Student: The target is a secreted protein from Pseudomonadota: MIRLAHILVMAVVTSATSSIAERSQSPARLNTPDVCPDQPPEPEWMREMGPRDAHKRLLIQQIYRAESMQRIVEAQSCECATRYPPWDAAEAEYRDRYATGEYWDIVEATSESRRLANELRKIAKPICEAAGNW

The starting nanobody, numbered sequentially, is: QVQLQESGGGLVQPGGSLRLSCTASESDVILLYMGWYRQISGKERELVARIRIFSGRTDYSDSVKGRFTITRDNTKNTVYLQMNSLKRGDTAVYYCNALAIGREQLQNIWGQGTQVTVSS

The predicted pose of the binder on its target:
Amino acid sequence: MIRLAHILVMAVVTSATSSIAERSQSPARLNTPDVCPDQPPEPEWMREMGPRDAHKRLLIQQIYRAESMQRIVEAQSCECATRYPPWDAAEAEYRDRYATGEYWDIVEATSESRRLANELRKIAKPICEAAGNW
Amino acid sequence: QVQLQESGGGLVQPGGSLRLSCTASESDVILLYMGWYRQISGKERELVARIRIFSGRTDYSDSVKGRFTITRDNTKNTVYLQMNSLKRGDTAVYYCNALAIGREQLQNIWGQGTQVTVSS
Repeated sequence: MIRLAHILVMAVVTSATSSIAERSQSPARLNTPDVCPDQPPEPEWMREMGPRDAHKRLLIQQIYRAESMQRIVEAQSCECATRYPPWDAAEAEYRDRYATGEYWDIVEATSESRRLANELRKIAKPICEAAGNW
Repeated sequence: QVQLQESGGGLVQPGGSLRLSCTASESDVILLYMGWYRQISGKERELVARIRIFSGRTDYSDSVKGRFTITRDNTKNTVYLQMNSLKRGDTAVYYCNALAIGREQLQNIWGQGTQVTVSS
């Protein structure tokens, strides 16, 4: 939730002005956290995780972020439903692969998921900027 | 550049089994998915099965569901296609396929193909 909300609020990008002087996409896109108002919320059980499980919540958030970026890249489009899928796939991946893992395995998986998401972002970001949804 | 090395194919009787493998060469790319397409003579190439590398989710064409299984070796860039209960209609050239990110671009990579023939 927080990382996605942060991304949504802060990541509006320009389609208008030239070069590095671009302050943002259009003013509406730059300053409107509701460009995609119907984003699925982070599942309640994740939001209710305590501090001892913060590493698990972070992993699921990174898995979700990577899923978002991969969908954009595969579709070559950045509609709201593509960028903000249901959480079901990230929950299932966590449950199936990581839920019984040891602490440091979960930390390592988080690093791997974050790296994947960051590499995908390099391709996804221009696509979403062109669509006014970054 | 990523290259795909395929193995496995051949001649098999109806009802038999084959196992195909495909290994992606070590490189600077990030694999998104790997899988298999096939080309039945006179038809266009079609998806058979694929696996998303990071999630492990699989997709199968309806014609092979329940008979074919795609798996991945997590320690290698290798996928396997276990083909059971083979039918004459499965006769085709099977192509390994990978989607990867390299040089800041998507790369759609194909193997050279391997013949699978189901015949008595």

Tutor: Every structure and every shift in binding here is a computational prediction, unconfirmed by measurement.

Student: What do F54H and I101V do to the binder?

Tutor: Predicted affinity increases, and the pair becomes the baseline. In CDR2, H54 keeps phenylalanine's backbone hydrogen bond to target R97 and its contact with L116. In CDR3, the smaller V101 stays against target L120 and trades I123 for E119. Binder I30 reaches target L116, Y33 hydrogen-bonds to E74, and I53 makes a backbone hydrogen bond to R97, while R52 loses its salt bridge to E74. Neither substitution can be credited alone.

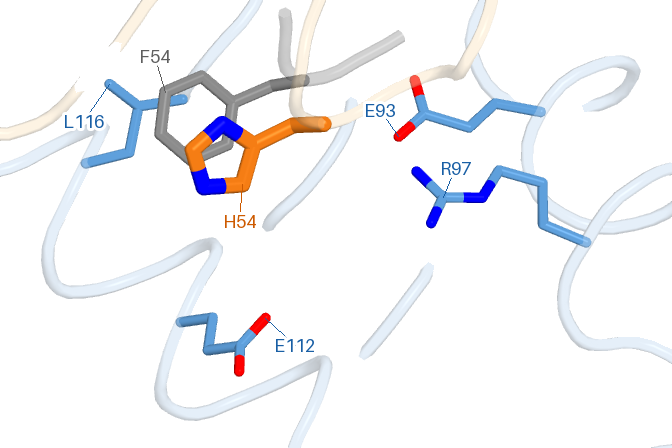
F54H beside target E93, R97, E112 and L116, with the old side chain gray, the new one orange and target residues blue. Each close-up shows one of several predicted models, with close polar atoms joined by dashes; some don't hold up in repeat predictions, and the text doesn't count them.

Student: And Q105P in CDR3?

Tutor: It ranks worse and is dropped. Glutamine only grazes target I123, and proline grazes V73 as well. Binder R52 gains a salt bridge to target E67, but I30 leaves R115, V101 leaves E119, and I53 loses its bond to R97. Proline's rigid backbone may unsettle the fit.

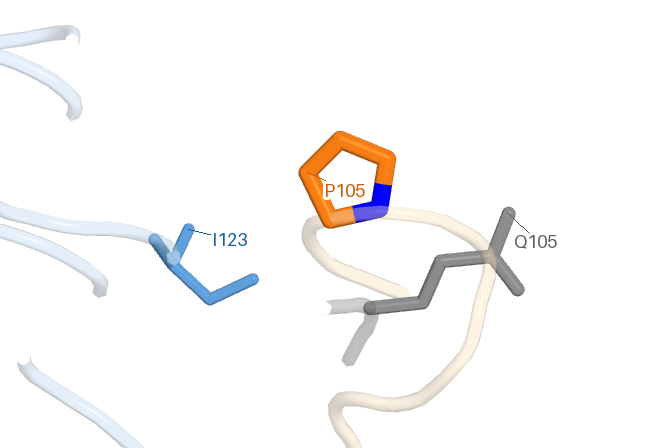
Q105P with target I123.

Student: What about Y33V in CDR1?

Tutor: Predicted affinity rises, so V33 joins the baseline. Tyrosine lies against target E74 and hydrogen-bonds to it, whereas valine just brushes Q70 and E74. Binder I30 loses target R115 and L116, and I53 its bond to R97, but R52 regains its salt bridge with E74. A smaller side chain may simply fit this spot more comfortably.

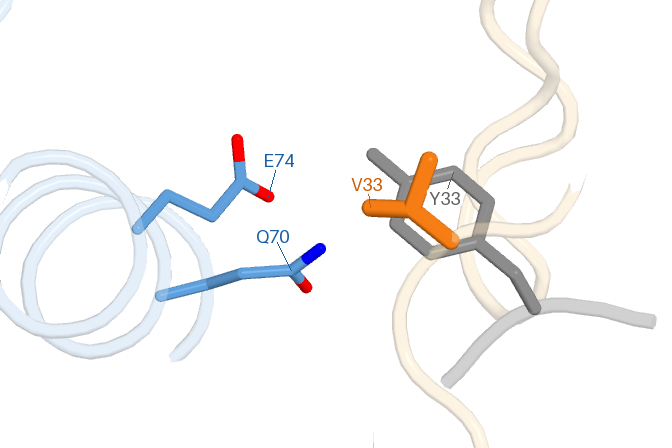
Y33V with target Q70 and E74.

Student: Suppose we combine L32I in CDR1 with R57D in CDR2?

Tutor: That is predicted to diminish binding, and the baseline stands. I32 meets target Q70 and L120 as leucine does, but D57 replaces a salt bridge to target E67 with a negative charge beside another. The pose shifts, and V33 settles against target E74. Repulsion is a plausible cause, though this step doesn't separate the substitutions.

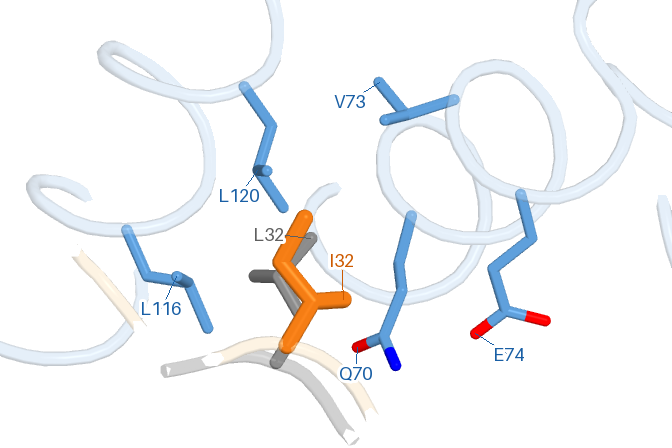
L32I among target Q70, V73, E74, L116 and L120.

Student: How does G102K in CDR3 fare?

Tutor: It ranks better and is carried forward. Neither glycine nor lysine makes lasting contact with the target, so the contacts don't explain the gain.

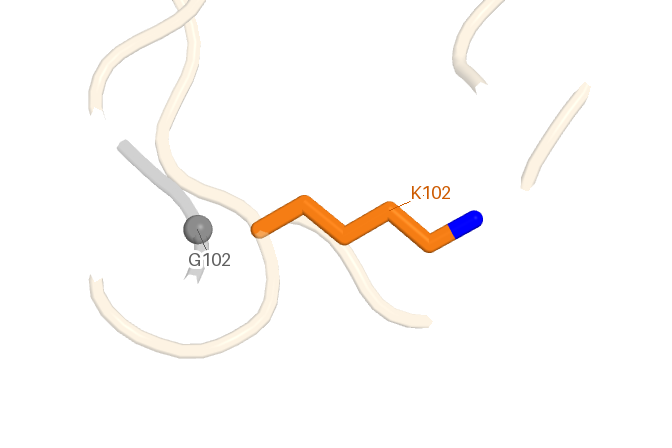
G102K, with the old binder laid onto the new pose and no target residue close enough to draw.

Student: What happens with I30L in CDR1?

Tutor: Predicted affinity is essentially unchanged, so I30 stays. Isoleucine rests against target E119 and leucine against L116, apparently an even exchange for these similar hydrophobic side chains.

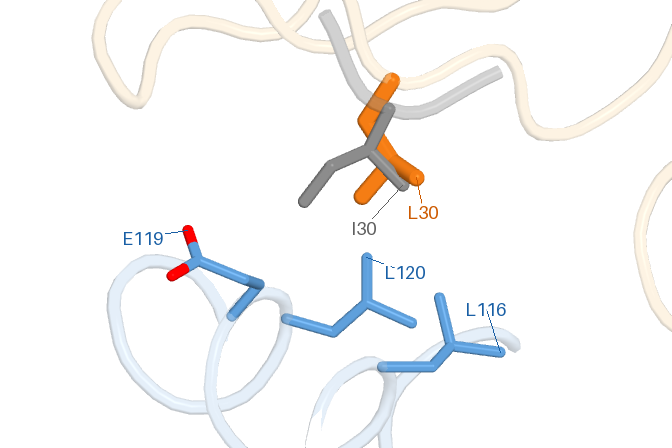
I30L with target L116, E119 and L120.

Student: And L99E with E104Y, both in CDR3?

Tutor: Predicted affinity falls sharply, and neither is kept. L99 lies against target E74, so glutamate there brings like charges together. Y104 gives up a salt bridge to target K122 but stays against that residue and reaches I123. I suspect repulsion at 99, though the bulky tyrosine could contribute.

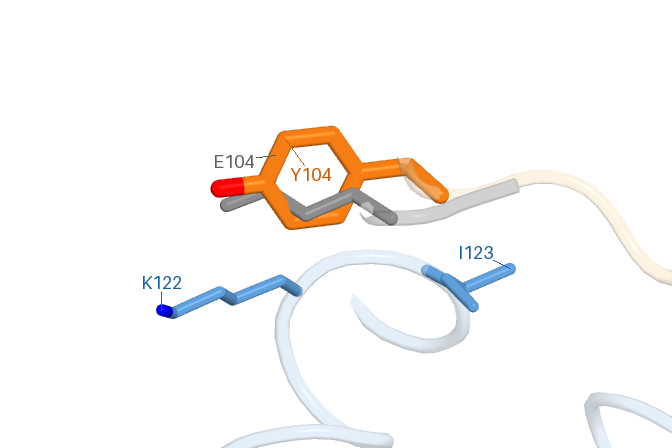
E104Y with target K122 and I123.

Student: What about L99F with Q107L, also in CDR3?

Tutor: The pair ranks worse and is discarded. F99 only skims target E74, where leucine fits closely, and position 107 has no stable target contact either way. A ring may suit position 99 poorly, but Q107L could also be responsible.

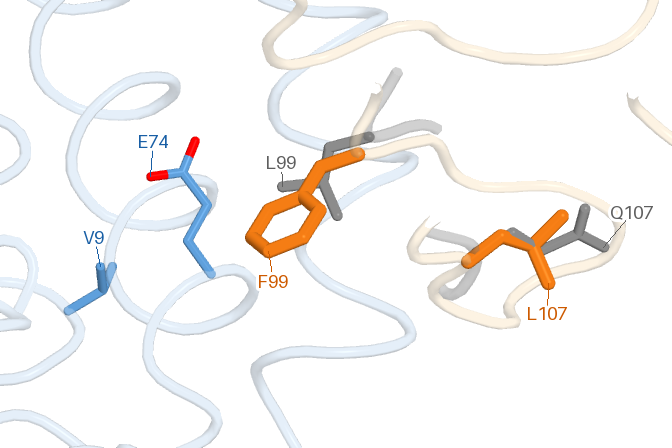
L99F and Q107L with target V9 and E74.

Student: Does L106I in CDR3 change anything?

Tutor: It ranks about level, and the baseline keeps L106. Isoleucine retains target V73 and Q76 and adds I123, while binder R57 comes against target A89. Either hydrophobic shape seems to serve, and the added contacts bring no clear gain.

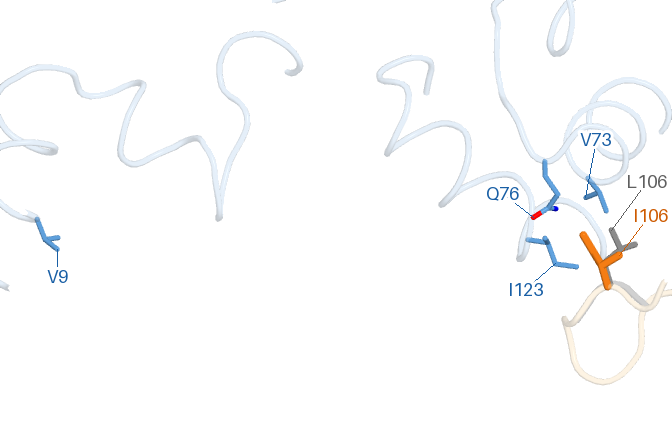
L106I with target V9, V73, Q76 and I123.

Student: What does L32N do?

Tutor: Predicted affinity decreases steeply, so L32 remains. Leucine nestles against target Q70 and L120, but with asparagine the complex can't be modelled reliably, leaving no contacts to compare. A polar amide probably substitutes poorly for leucine beside hydrophobic L120.

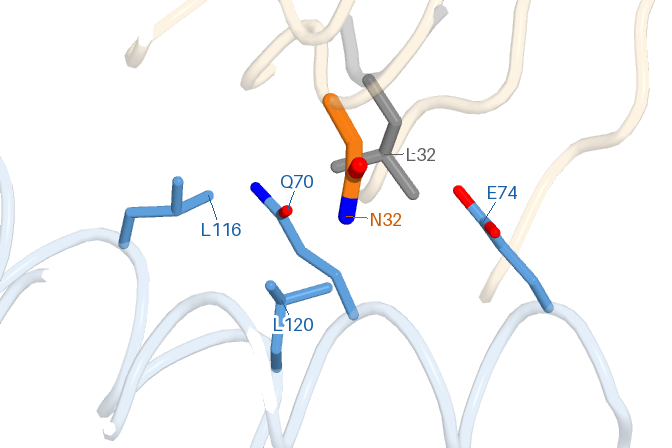
L32N with target Q70, E74, L116 and L120.

Student: How about R52K in CDR2 together with E104L?

Tutor: They are predicted to boost binding, and both enter the baseline. K52 loses arginine's salt bridge to target E74 and only lightly touches Q70 and E74. L104 loses glutamate's salt bridge to target K122 but lies along both K122 and I123. Lysine has a long hydrocarbon stem, which together with isoleucine could offer leucine a good surface, though this step alone can't assign credit.

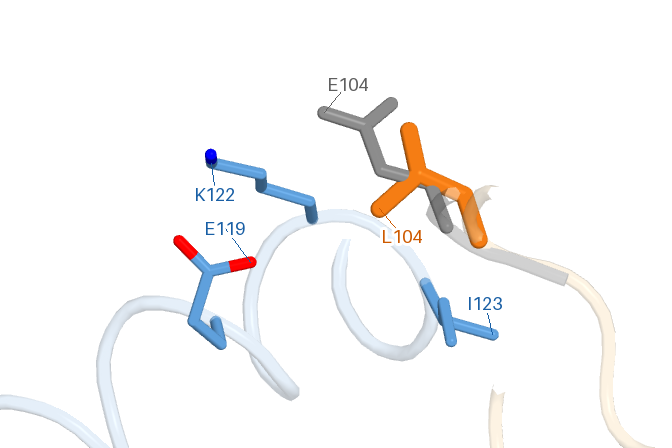
E104L with target E119, K122 and I123.

Student: And S55N in CDR2 combined with L106I?

Tutor: Predicted affinity falls, and both are set aside. Serine grazes target E93 and R97, while asparagine presses against E93 and hydrogen-bonds to it. I106 meets target V73 and Q76 just as leucine does. L106I is neutral on an earlier baseline, which casts suspicion on S55N, but the contacts don't explain the loss.

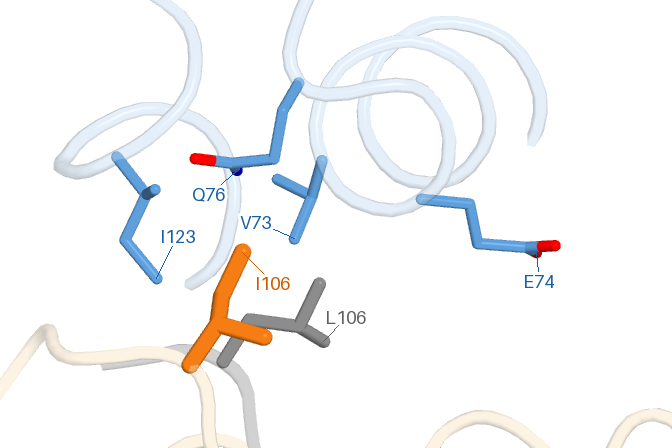
L106I with target V73, E74, Q76 and I123.

Student: What comes of L32F with V33F?

Tutor: That ranks far worse, leaving the baseline as it is. F32 keeps target L120 and reaches L116, but loses leucine's contact with Q70, including a backbone hydrogen bond. F33 presses against target Q70 and E74, which valine only brushes, and binder I30 loses target E119. Adjacent rings may crowd this surface, though either could be the main cause.

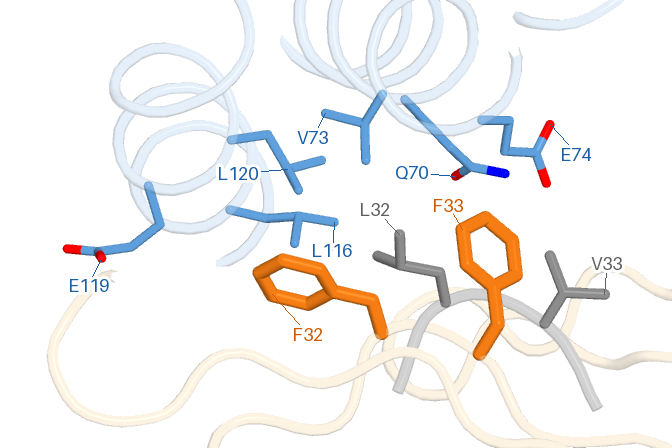
L32F and V33F with target Q70, V73, E74, L116, E119 and L120.

Student: What about L106S?

Tutor: It is predicted to diminish binding and isn't adopted. Serine hydrogen-bonds to target Q76 but gives up leucine's close fit against V73 and Q76, and binder L104 loses target I123. Since isoleucine alone is tolerated here, hydrophobic bulk seems to matter more than that bond.

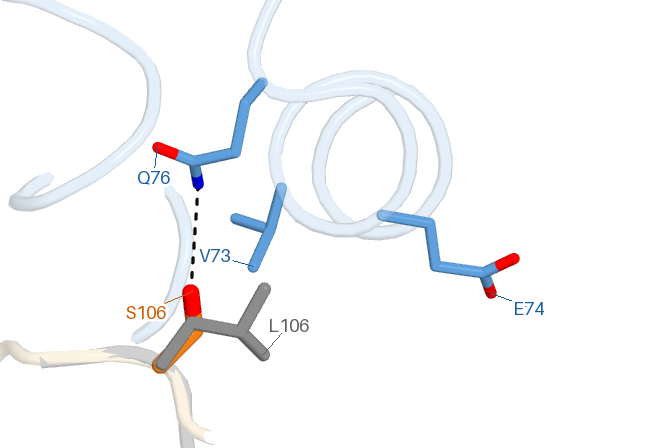
L106S with target V73, E74 and Q76.

Student: What if K52R restores the arginine?

Tutor: Predicted affinity holds about steady, so K52 stays. Arginine turns lysine's glancing contact back into a salt bridge with target E74, and binder H54 comes against target S113. The bridge therefore seems dispensable, which points to E104L as the source of the earlier pair's gain.

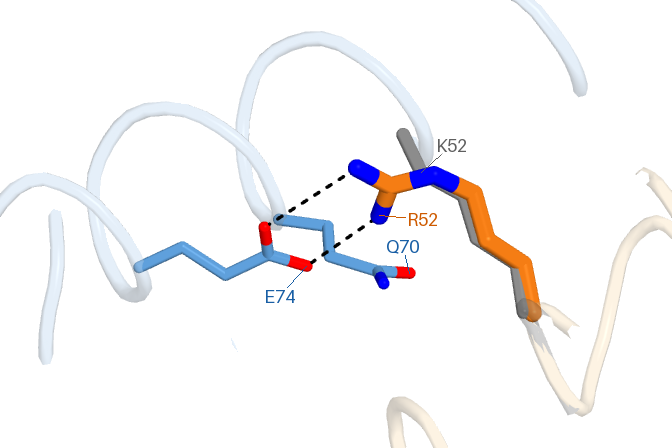
K52R with target Q70 and E74.

Student: And L104G?

Tutor: Predicted affinity decreases, and L104 is retained. With no side chain, glycine loses target K122 and scarcely reaches I123. That supports a role for leucine's nonpolar contact, though glycine may also loosen the loop.

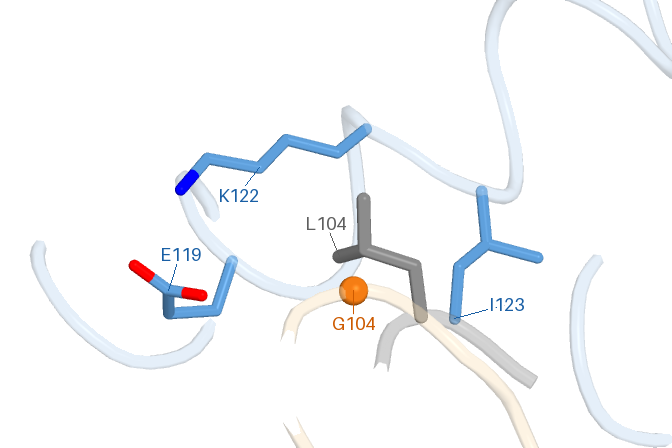
L104G with target E119, K122 and I123.

Student: Which design comes out best overall?

Tutor: The one carrying Y33V, R52K, F54H, I101V, G102K and E104L. It ranks far better than the start, and its predicted interface is moderately confident. Its sequence is: QVQLQESGGGLVQPGGSLRLSCTASESDVILLVMGWYRQISGKERELVARIKIHSGRTDYSDSVKGRFTITRDNTKNTVYLQMNSLKRGDTAVYYCNALAVKRLQLQNIWGQGTQVTVSS

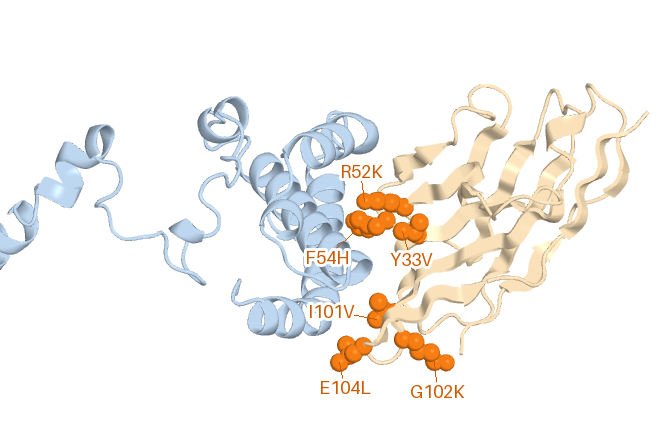
The whole final complex, with the target pale blue, the binder pale orange and side chains that differ from the start as orange spheres.

Student: So what does this target want from a binder?

Tutor: The predictions favor medium-sized hydrophobic side chains against a largely helical surface. Binder L32 meets target Q70 and L120, L104 covers K122 and I123, and L106 covers V73 and Q76. Each loses ground when replaced by something polar or tiny. Around them, binder I30 rests against target E119, L99 against E74 and V101 against I123. In CDR2, H54 lies against target E112 and L116, hydrogen-bonding to S113 and, through the backbone, to R97, while R57 meets A89. Binder framework residue R72 sits near the like-charged target R97, an untested weak point.

The predictions also favor a small residue at binder position 33, accept lysine or arginine at 52, and prefer lysine to glycine at 102 for no evident reason. They disfavor proline at 105. With less certainty, because the substitutions come in pairs, they disfavor rings at 32 and 99, asparagine at 55, and acidic residues at 57 and 99, which face target E67 and E74. An extra hydrogen bond or salt bridge does not by itself raise predicted affinity here, and a well-fitting hydrophobic side chain appears to count for more.